Mutations in a nanobody against a Sigma-70-like protein

The target is a Sigma-70-like protein from Streptomyces, possibly a single domain of it, and the binder is a nanobody. Residues are numbered sequentially along each chain.

Target sequence: MLGYKAFCLRNENRYIQYARARSLEPVRARAVVESVLQTLVMQWPQIMSSDRPAFEAWEVLVCRVAAAAREARRGCDGQGRDTVHQALSGLEADVVLLRYRLSLSPAETADLMGLEVPEVTVSLRKGVSALLAPA

Starting nanobody sequence: EVQLQESGGGLVQAGGSLRLSCAASGRTSSIYWSGWFRQAPGKEREFVAEIYREDGGTYYADSVKGRFTISRDNAKNTVYLQMNSLKPEDTAVYYCAALGIDPDLRPYWGQGTQVTVSS

Predicted starting complex, target first:
Amino acid sequence: MLGYKAFCLRNENRYIQYARARSLEPVRARAVVESVLQTLVMQWPQIMSSDRPAFEAWEVLVCRVAAAAREARRGCDGQGRDTVHQALSGLEADVVLLRYRLSLSPAETADLMGLEVPEVTVSLRKGVSALLAPA
Amino acid sequence: EVQLQESGGGLVQAGGSLRLSCAASGRTSSIYWSGWFRQAPGKEREFVAEIYREDGGTYYADSVKGRFTISRDNAKNTVYLQMNSLKPEDTAVYYCAALGIDPDLRPYWGQGTQVTVSS
């Protein structure tokens, strides 16, 4: 399937890095991303016809990783956890995580999330401001 | 651990200039973002300027654009805030801050330095 393979080659490693930064163990992170990519191949025509295909794909990942992270926390012990997503809204938390934990540039973050660079910049500044505010 | 130390504050007349410094020590290689905030008496702490290590990108609050310049000297692990055309409204305690890539995204703050702009 044209376009789908190129998308996977461009994004799969970064998707796995995101899942691991959300506190999933390496094997689980790869499994979640594999499940996401299987969903994307089945929905590929609809995704490619949308206004923002990369953003649609990103939202599938975020939803699936969030569910996996909740499941892991429920198993006990949410000790090693994603304090960024506990402190911030989903969009701001994702931008902070990608920019700071994964050291992605604004352009790389925008490409991965399917956003425009100004959207990333605004979201990052909101997230940084919230992290630096007094409790 | 990272420690931040501000210097360069003081009393200056309106229209004057000051340069603030924020020297970082400790595990400084993890710092990815640095910035300046200020707090005037009776007001909340507000953003002034920021700089990103990776691309050197800088951003400013509207109230200081064109007057203030943030910069970084990687060899000295020091971030600067050049403040020109100072106004009485710039009177505040100025704080430097840094974010690292550690697991907790814990912010580091300096103790603050007083800037007083007389008319």

The structures described here are computed, and so is every effect: each comes from a structure prediction model's view of the interface, and no experiment has confirmed any of them.

What happens if Ala97, at the start of the nanobody's CDR3 loop, is trimmed to Gly? The model cannot place the starting design on the target with confidence, so no contact can be assigned to Ala97. The mutation ranks worse, and the starting design remains the working design. Gly97 has no dependable placement either, so the contacts don't explain the drop; Gly may simply make the loop more flexible.

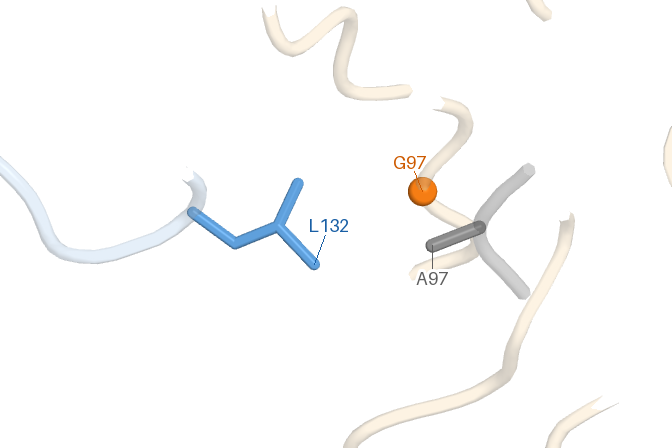
Ala97 to Gly in close-up, with the old side chain in gray, the new one in orange and the target's Leu132 in blue. Only one of the repeated predictions is pictured each time, with dashes for its possible hydrogen bonds; the discussion ignores those that don't recur across predictions.

Could three changes do more together: Glu54 to Gln in CDR2, with Asp102 to Phe and Asp104 to Tyr in CDR3? All three old residues are acidic, and none has a reliable contact yet. The combination is predicted to diminish binding, so the working design stays as it was. The new residues have no confident placement. Three negative charges disappear at once, which may matter on a target rich in Arg, but the result can't be assigned to any one of them.

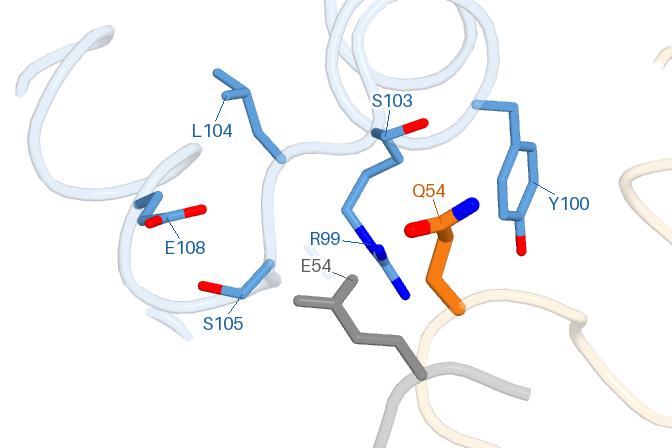
Glu54 to Gln, shown with target residues including Arg99, Tyr100 and Glu108.

Would Leu99, a greasy CDR3 residue, do better as the longer, more flexible Met? Its contacts are still unknown. The design with Met99 is predicted to bind more weakly and is not carried forward. Both side chains are hydrophobic, and without a trusted pose the contacts offer no explanation.

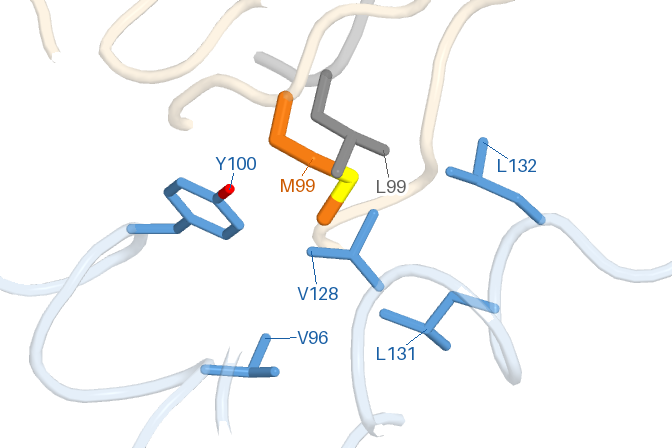
Leu99 to Met, shown with the target's Val96, Tyr100, Val128, Leu131 and Leu132.

What if Leu99 instead becomes the shorter Val, while Ile101 changes to Phe and Asp104 to Glu? These are all CDR3 positions, again without assigned contacts. This version ranks worse, leaving the working design unchanged. No confident pose emerges, so neither the cause nor the mutation responsible can be identified.

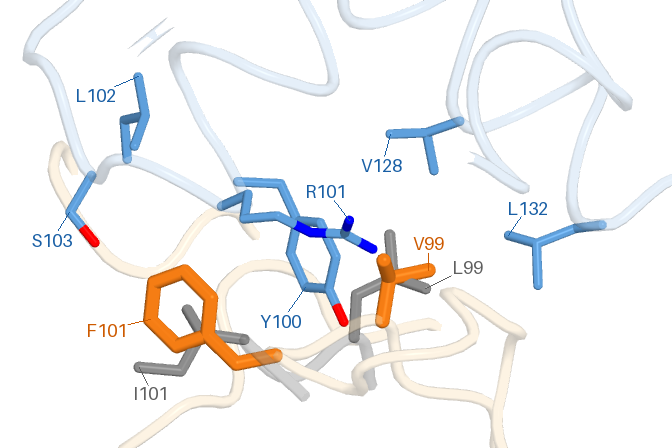
Leu99 to Val and Ile101 to Phe, shown with target residues including Tyr100, Arg101, Val128 and Leu132.

Now consider Trp33 to Tyr in CDR1, together with Glu54 to Tyr and Gly57 to Ser in CDR2. Do these help a design whose old residues have no reliable contacts? The trio is predicted to boost binding by a large margin, and all three mutations are carried forward. The interface can now be read: Tyr33 packs against the target's Val128 and Leu132, and Tyr54 against its Tyr100, while Ser57 makes no steady contact. The two aromatic rings probably contribute, though the trial doesn't separate the three changes.

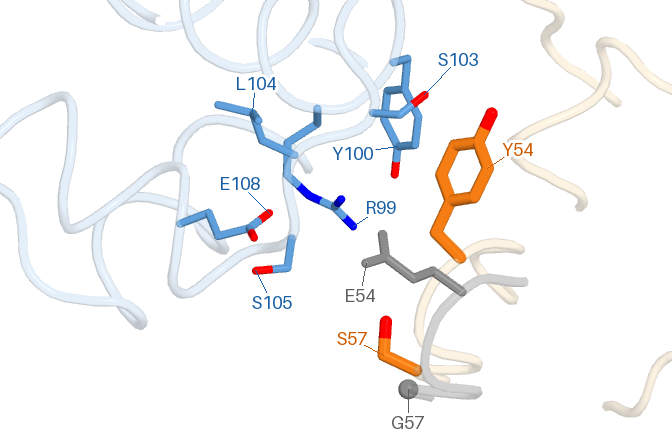
Glu54 to Tyr and Gly57 to Ser, shown with target residues including Arg99, Tyr100 and Glu108.

With contacts visible, can the tyrosines be made greasier? Tyr32 becomes Phe and Tyr33 becomes Leu in CDR1, while Tyr52 becomes Phe in CDR2. Before the change, Tyr32 packs on the target's Tyr100, Tyr33 on Val128 and Leu132, and Tyr52 on Tyr100, Leu124 and Val128. The combination is predicted to weaken binding, so the tyrosines stay. Phe32 keeps its contact, but Leu33 loses Leu132 and Phe52 loses Val128. That reduced hydrophobic contact may explain the drop, without showing which mutation is to blame.

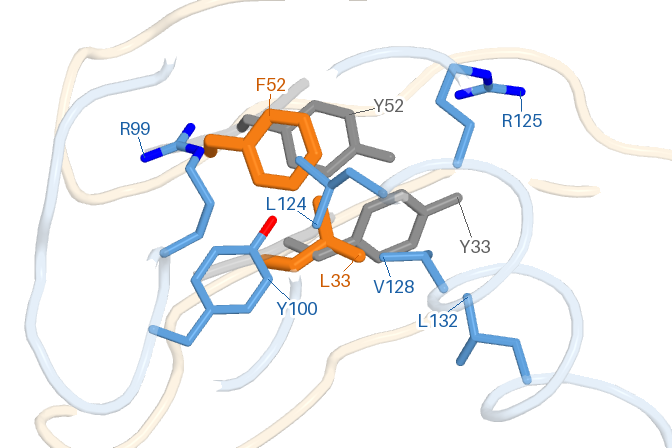
Tyr52 to Phe and Tyr33 to Leu, shown with target residues including Tyr100, Leu124, Val128 and Leu132.

If Tyr serves well elsewhere, would it also suit position 99? Leu99 in CDR3 now packs on the target's Val128, Leu131 and Leu132. Changing it to Tyr is predicted to be severely damaging, and Leu99 is retained. The confident pose disappears altogether. A bulkier, more polar side chain probably doesn't suit this greasy patch.

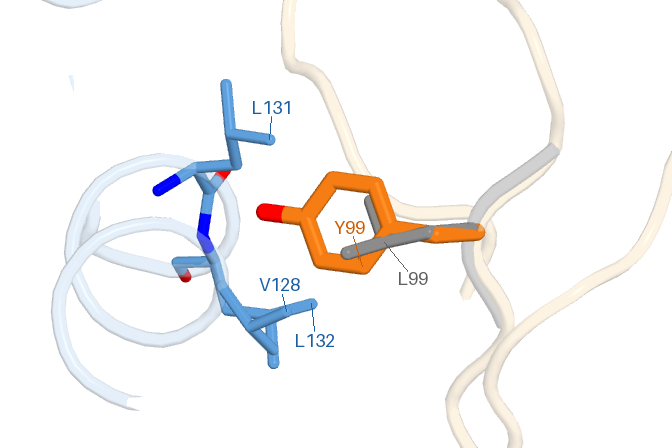
Leu99 to Tyr, laid onto the earlier design's pose, with the target's Val128, Leu131 and Leu132.

How much depends on Tyr33 in CDR1, which packs on the target's Val128 and Leu132, if it becomes Pro? The design ranks far worse, and Tyr33 stays. Again no confident pose remains. Pro lacks the aromatic ring and also stiffens the backbone, so either effect could be responsible.

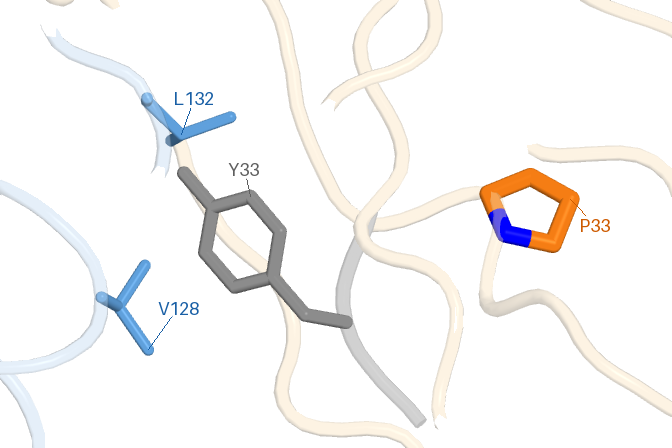
Tyr33 to Pro, laid onto the earlier design's pose, with the target's Val128 and Leu132.

Asp102, in CDR3, makes only light contact with the target's Thr83 and Arg101. Can a large Trp make better use of the position? It is predicted to bind more weakly, so Asp102 remains. Trp102 does pack on Val84, Leu97 and Arg101, but elsewhere the binder's Ile101 loses its packing on Tyr100, and its Trp109 loses Leu132. The new contacts probably come at the expense of established ones.

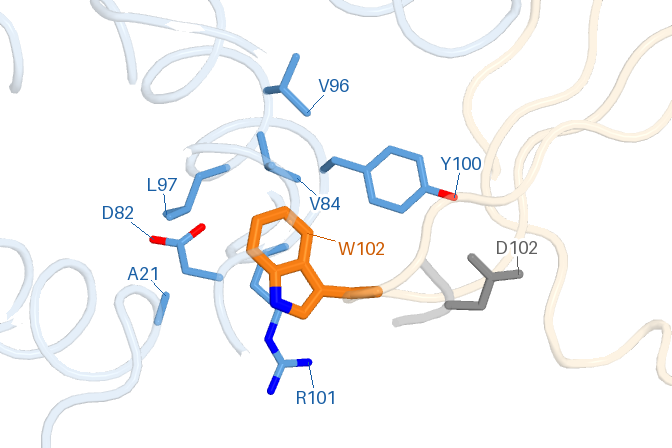
Asp102 to Trp, shown with target residues including Val84, Leu97, Tyr100 and Arg101.

Next door, Ile101 packs on the target's Tyr100 and Arg101. Would the larger, aromatic Phe hold them better? This mutation ranks worse, and Ile101 is kept. Phe101 packs on the same two residues, so the listed contacts don't explain the result; the extra bulk may fit less comfortably.

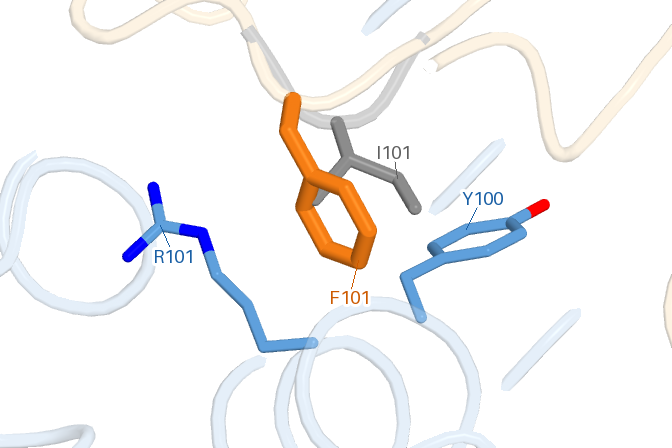
Ile101 to Phe, shown with the target's Tyr100 and Arg101.

What does a slightly longer acid do in CDR2? Asp55 forms a salt bridge with the target's Arg99, and the mutation is Asp55 to Glu. It is predicted to be advantageous, and Glu55 joins the working design. The salt bridge with Arg99 is still there, so the kind of contact is unchanged. The added length may let the acid sit better against the Arg.

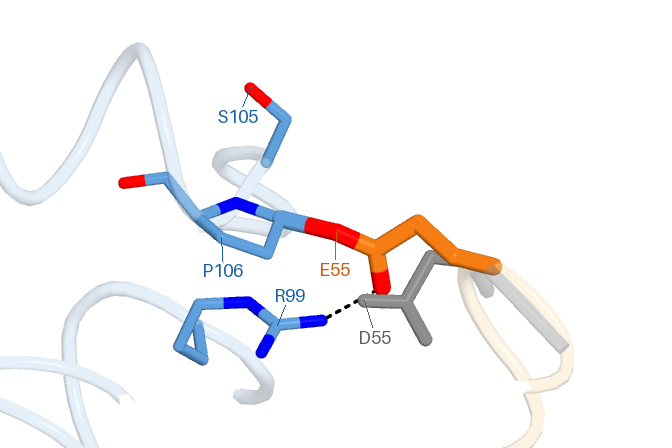
Asp55 to Glu, shown with the target's Arg99, Ser105 and Pro106.

Could another acid help nearby? Tyr59, also in CDR2, packs on the target's Thr121 and Arg125, and here it becomes Asp. The model expects much weaker binding, so Tyr59 stays. Asp59 does gain a salt bridge with Arg125, yet the packing is gone. The likely reading is that one charge pair doesn't make up for the lost aromatic surface.

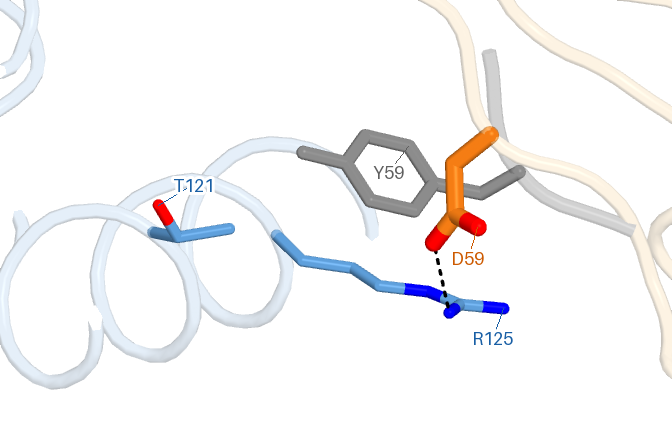
Tyr59 to Asp, shown with the target's Thr121 and Arg125.

What if three CDR2 positions change character together: Tyr54 to Gln, Glu55 to Phe and Tyr59 to Glu? Beforehand, Tyr54 lightly touches the target's Tyr100, Glu55 pairs with Arg99, and Tyr59 packs on Thr121 and Arg125. The trio ranks far worse, and none of it is kept. Gln54 grazes Arg99, Ser103 and Leu104, Phe55 packs on Ser105, and Glu59 only brushes Arg125. Losing both the salt bridge and the Tyr59 packing probably hurts, although the individual shares are unknown.

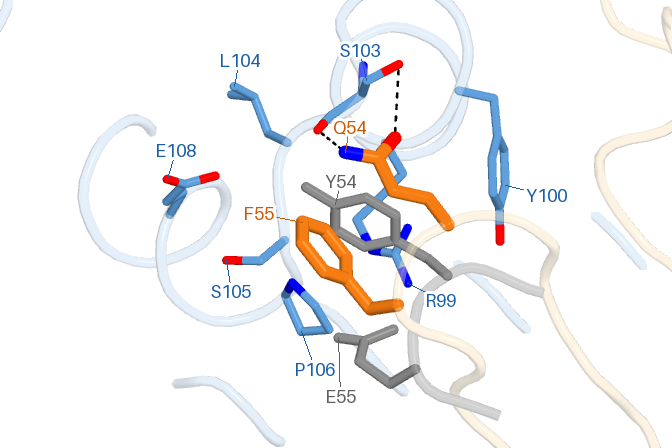
Tyr54 to Gln and Glu55 to Phe, shown with target residues including Arg99, Tyr100, Ser105 and Pro106.

Tyr32 to Phe has appeared before, but only in company. What does it do alone, given that Tyr32 in CDR1 packs on the target's Tyr100? It is predicted to strengthen binding greatly, and Phe32 enters the working design. Phe32 still packs on Tyr100. Elsewhere, Ile101 now packs on Val84, Asp102 forms a salt bridge with Arg101, and Asp104 packs on Thr83, while the binder's Pro107 loses Leu132. Removing a polar hydroxyl may suit this contact, and the CDR3 gains may add to the effect.

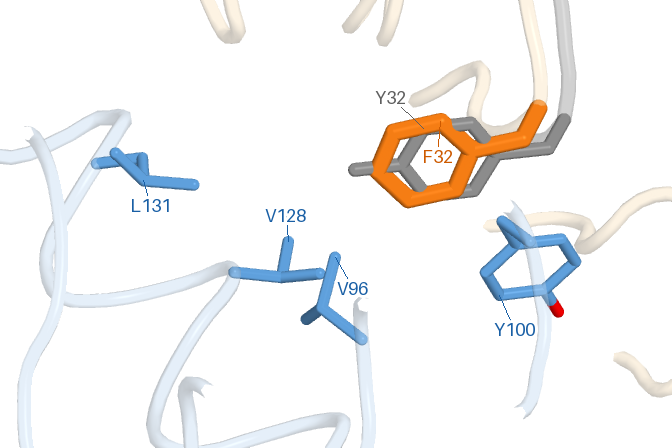
Tyr32 to Phe, shown with the target's Val96, Tyr100, Val128 and Leu131.

Does the interface need these exact hydrophobic shapes? Phe32 becomes Leu, Tyr33 becomes Met and Ile101 becomes Val. The old residues pack on the target's Tyr100, on Val128 and Leu132, and on Val84, Tyr100 and Arg101, respectively; the backbone of Ile101 also hydrogen-bonds to Arg101. Together the changes are predicted to diminish binding sharply, so all three are dropped. Leu32 and Met33 keep their partners, but Val101 keeps only the backbone hydrogen bond. Leu99 also loses Leu132, and Asp102 loses its salt bridge with Arg101. Val's smaller side chain may leave a gap, though the three effects can't be separated.

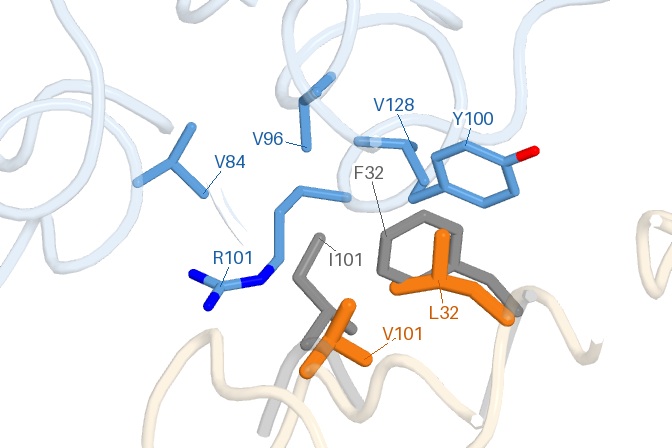
Ile101 to Val and Phe32 to Leu, shown with target residues including Val84, Tyr100, Arg101 and Val128.

How would the design take Phe32 to Ile in CDR1, with Glu50 to Gly and Tyr52 to Arg in CDR2? Phe32 packs on the target's Tyr100, Glu50 forms a salt bridge with Arg125, and Tyr52 packs on Leu124 and Val128. This version is predicted to bind far more weakly and is set aside. No confident pose survives. The set removes a negative charge and adds a positive one near a target Arg, a plausible source of repulsion, but no single mutation can be blamed.

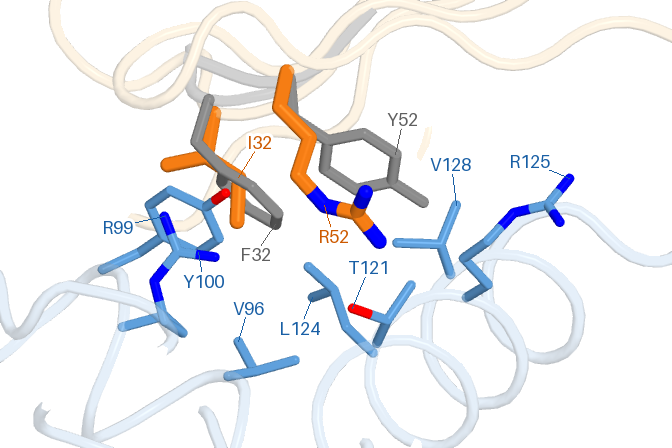
Tyr52 to Arg and Phe32 to Ile, laid onto the earlier design's pose, with target residues including Tyr100, Leu124, Arg125 and Val128.

Finally for position 101, could an acid exploit the neighboring Arg? Ile101 packs on the target's Val84, Tyr100 and Arg101 and hydrogen-bonds to Arg101 through its backbone; the mutation is to Glu. It ranks worse, and Ile101 stays. Glu101 makes only slight contact with Tyr100 and Arg101. The backbones of Asp102 and Pro103 gain hydrogen bonds to Arg101, but Asp102 loses its salt bridge there, Asp104 loses Thr83 and Leu105 loses Ala87. A charged side chain probably can't replace the greasy packing.

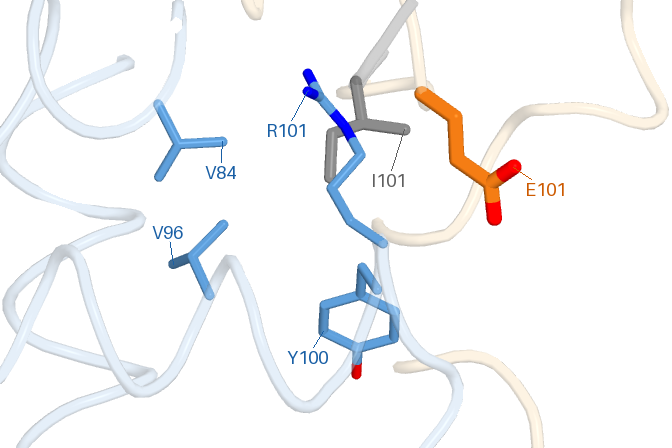
Ile101 to Glu, shown with the target's Val84, Val96, Tyr100 and Arg101.

The best design overall is therefore the one that carries Phe32, Tyr33, Tyr54, Glu55 and Ser57, and it ranks far better than the starting nanobody.

Best nanobody sequence: EVQLQESGGGLVQAGGSLRLSCAASGRTSSIFYSGWFRQAPGKEREFVAEIYRYEGSTYYADSVKGRFTISRDNAKNTVYLQMNSLKPEDTAVYYCAALGIDPDLRPYWGQGTQVTVSS

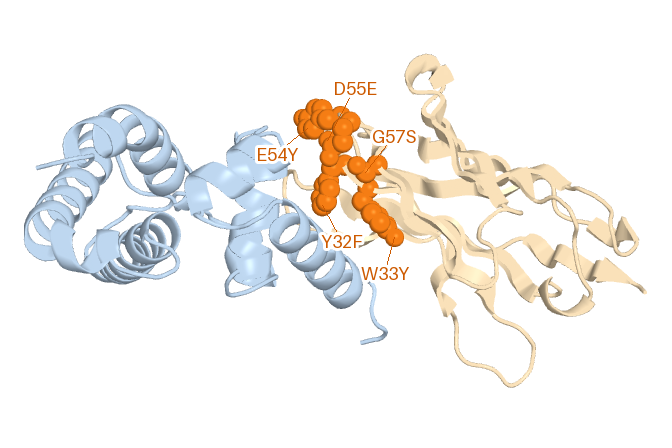
The whole complex, with the target in pale blue, the binder in pale orange and the side chains that differ from the start as orange spheres.

What does this target want from a binder? The predictions favor greasy and aromatic side chains set among well-placed acids. Leu99 belongs against the target's Val128, Leu131 and Leu132, and every replacement tried there ranks worse, though Val was tested only in company. Ile101 suits Val84, Tyr100 and Arg101: Phe and Glu each rank worse alone, and Val does so within a group. Phe is favored at 32, facing Tyr100, and Tyr at 33, against Val128 and Leu132. Tyr59 should keep its ring over Thr121 and Arg125. Tyr52 and Tyr54 also look useful, but they were changed only alongside other residues.

The target's Arg residues call for acids in particular places: Glu55 for Arg99, Glu50 for Arg125 and Asp102 for Arg101. Glu is favored over Asp at 55, while the case for Glu50 rests on a grouped change. The predictions advise against Pro at 33, Tyr at 99, and trading packing for charge at 59 or 101. They also caution that a bulky residue such as Trp102 can gain contacts of its own while the design as a whole loses ground.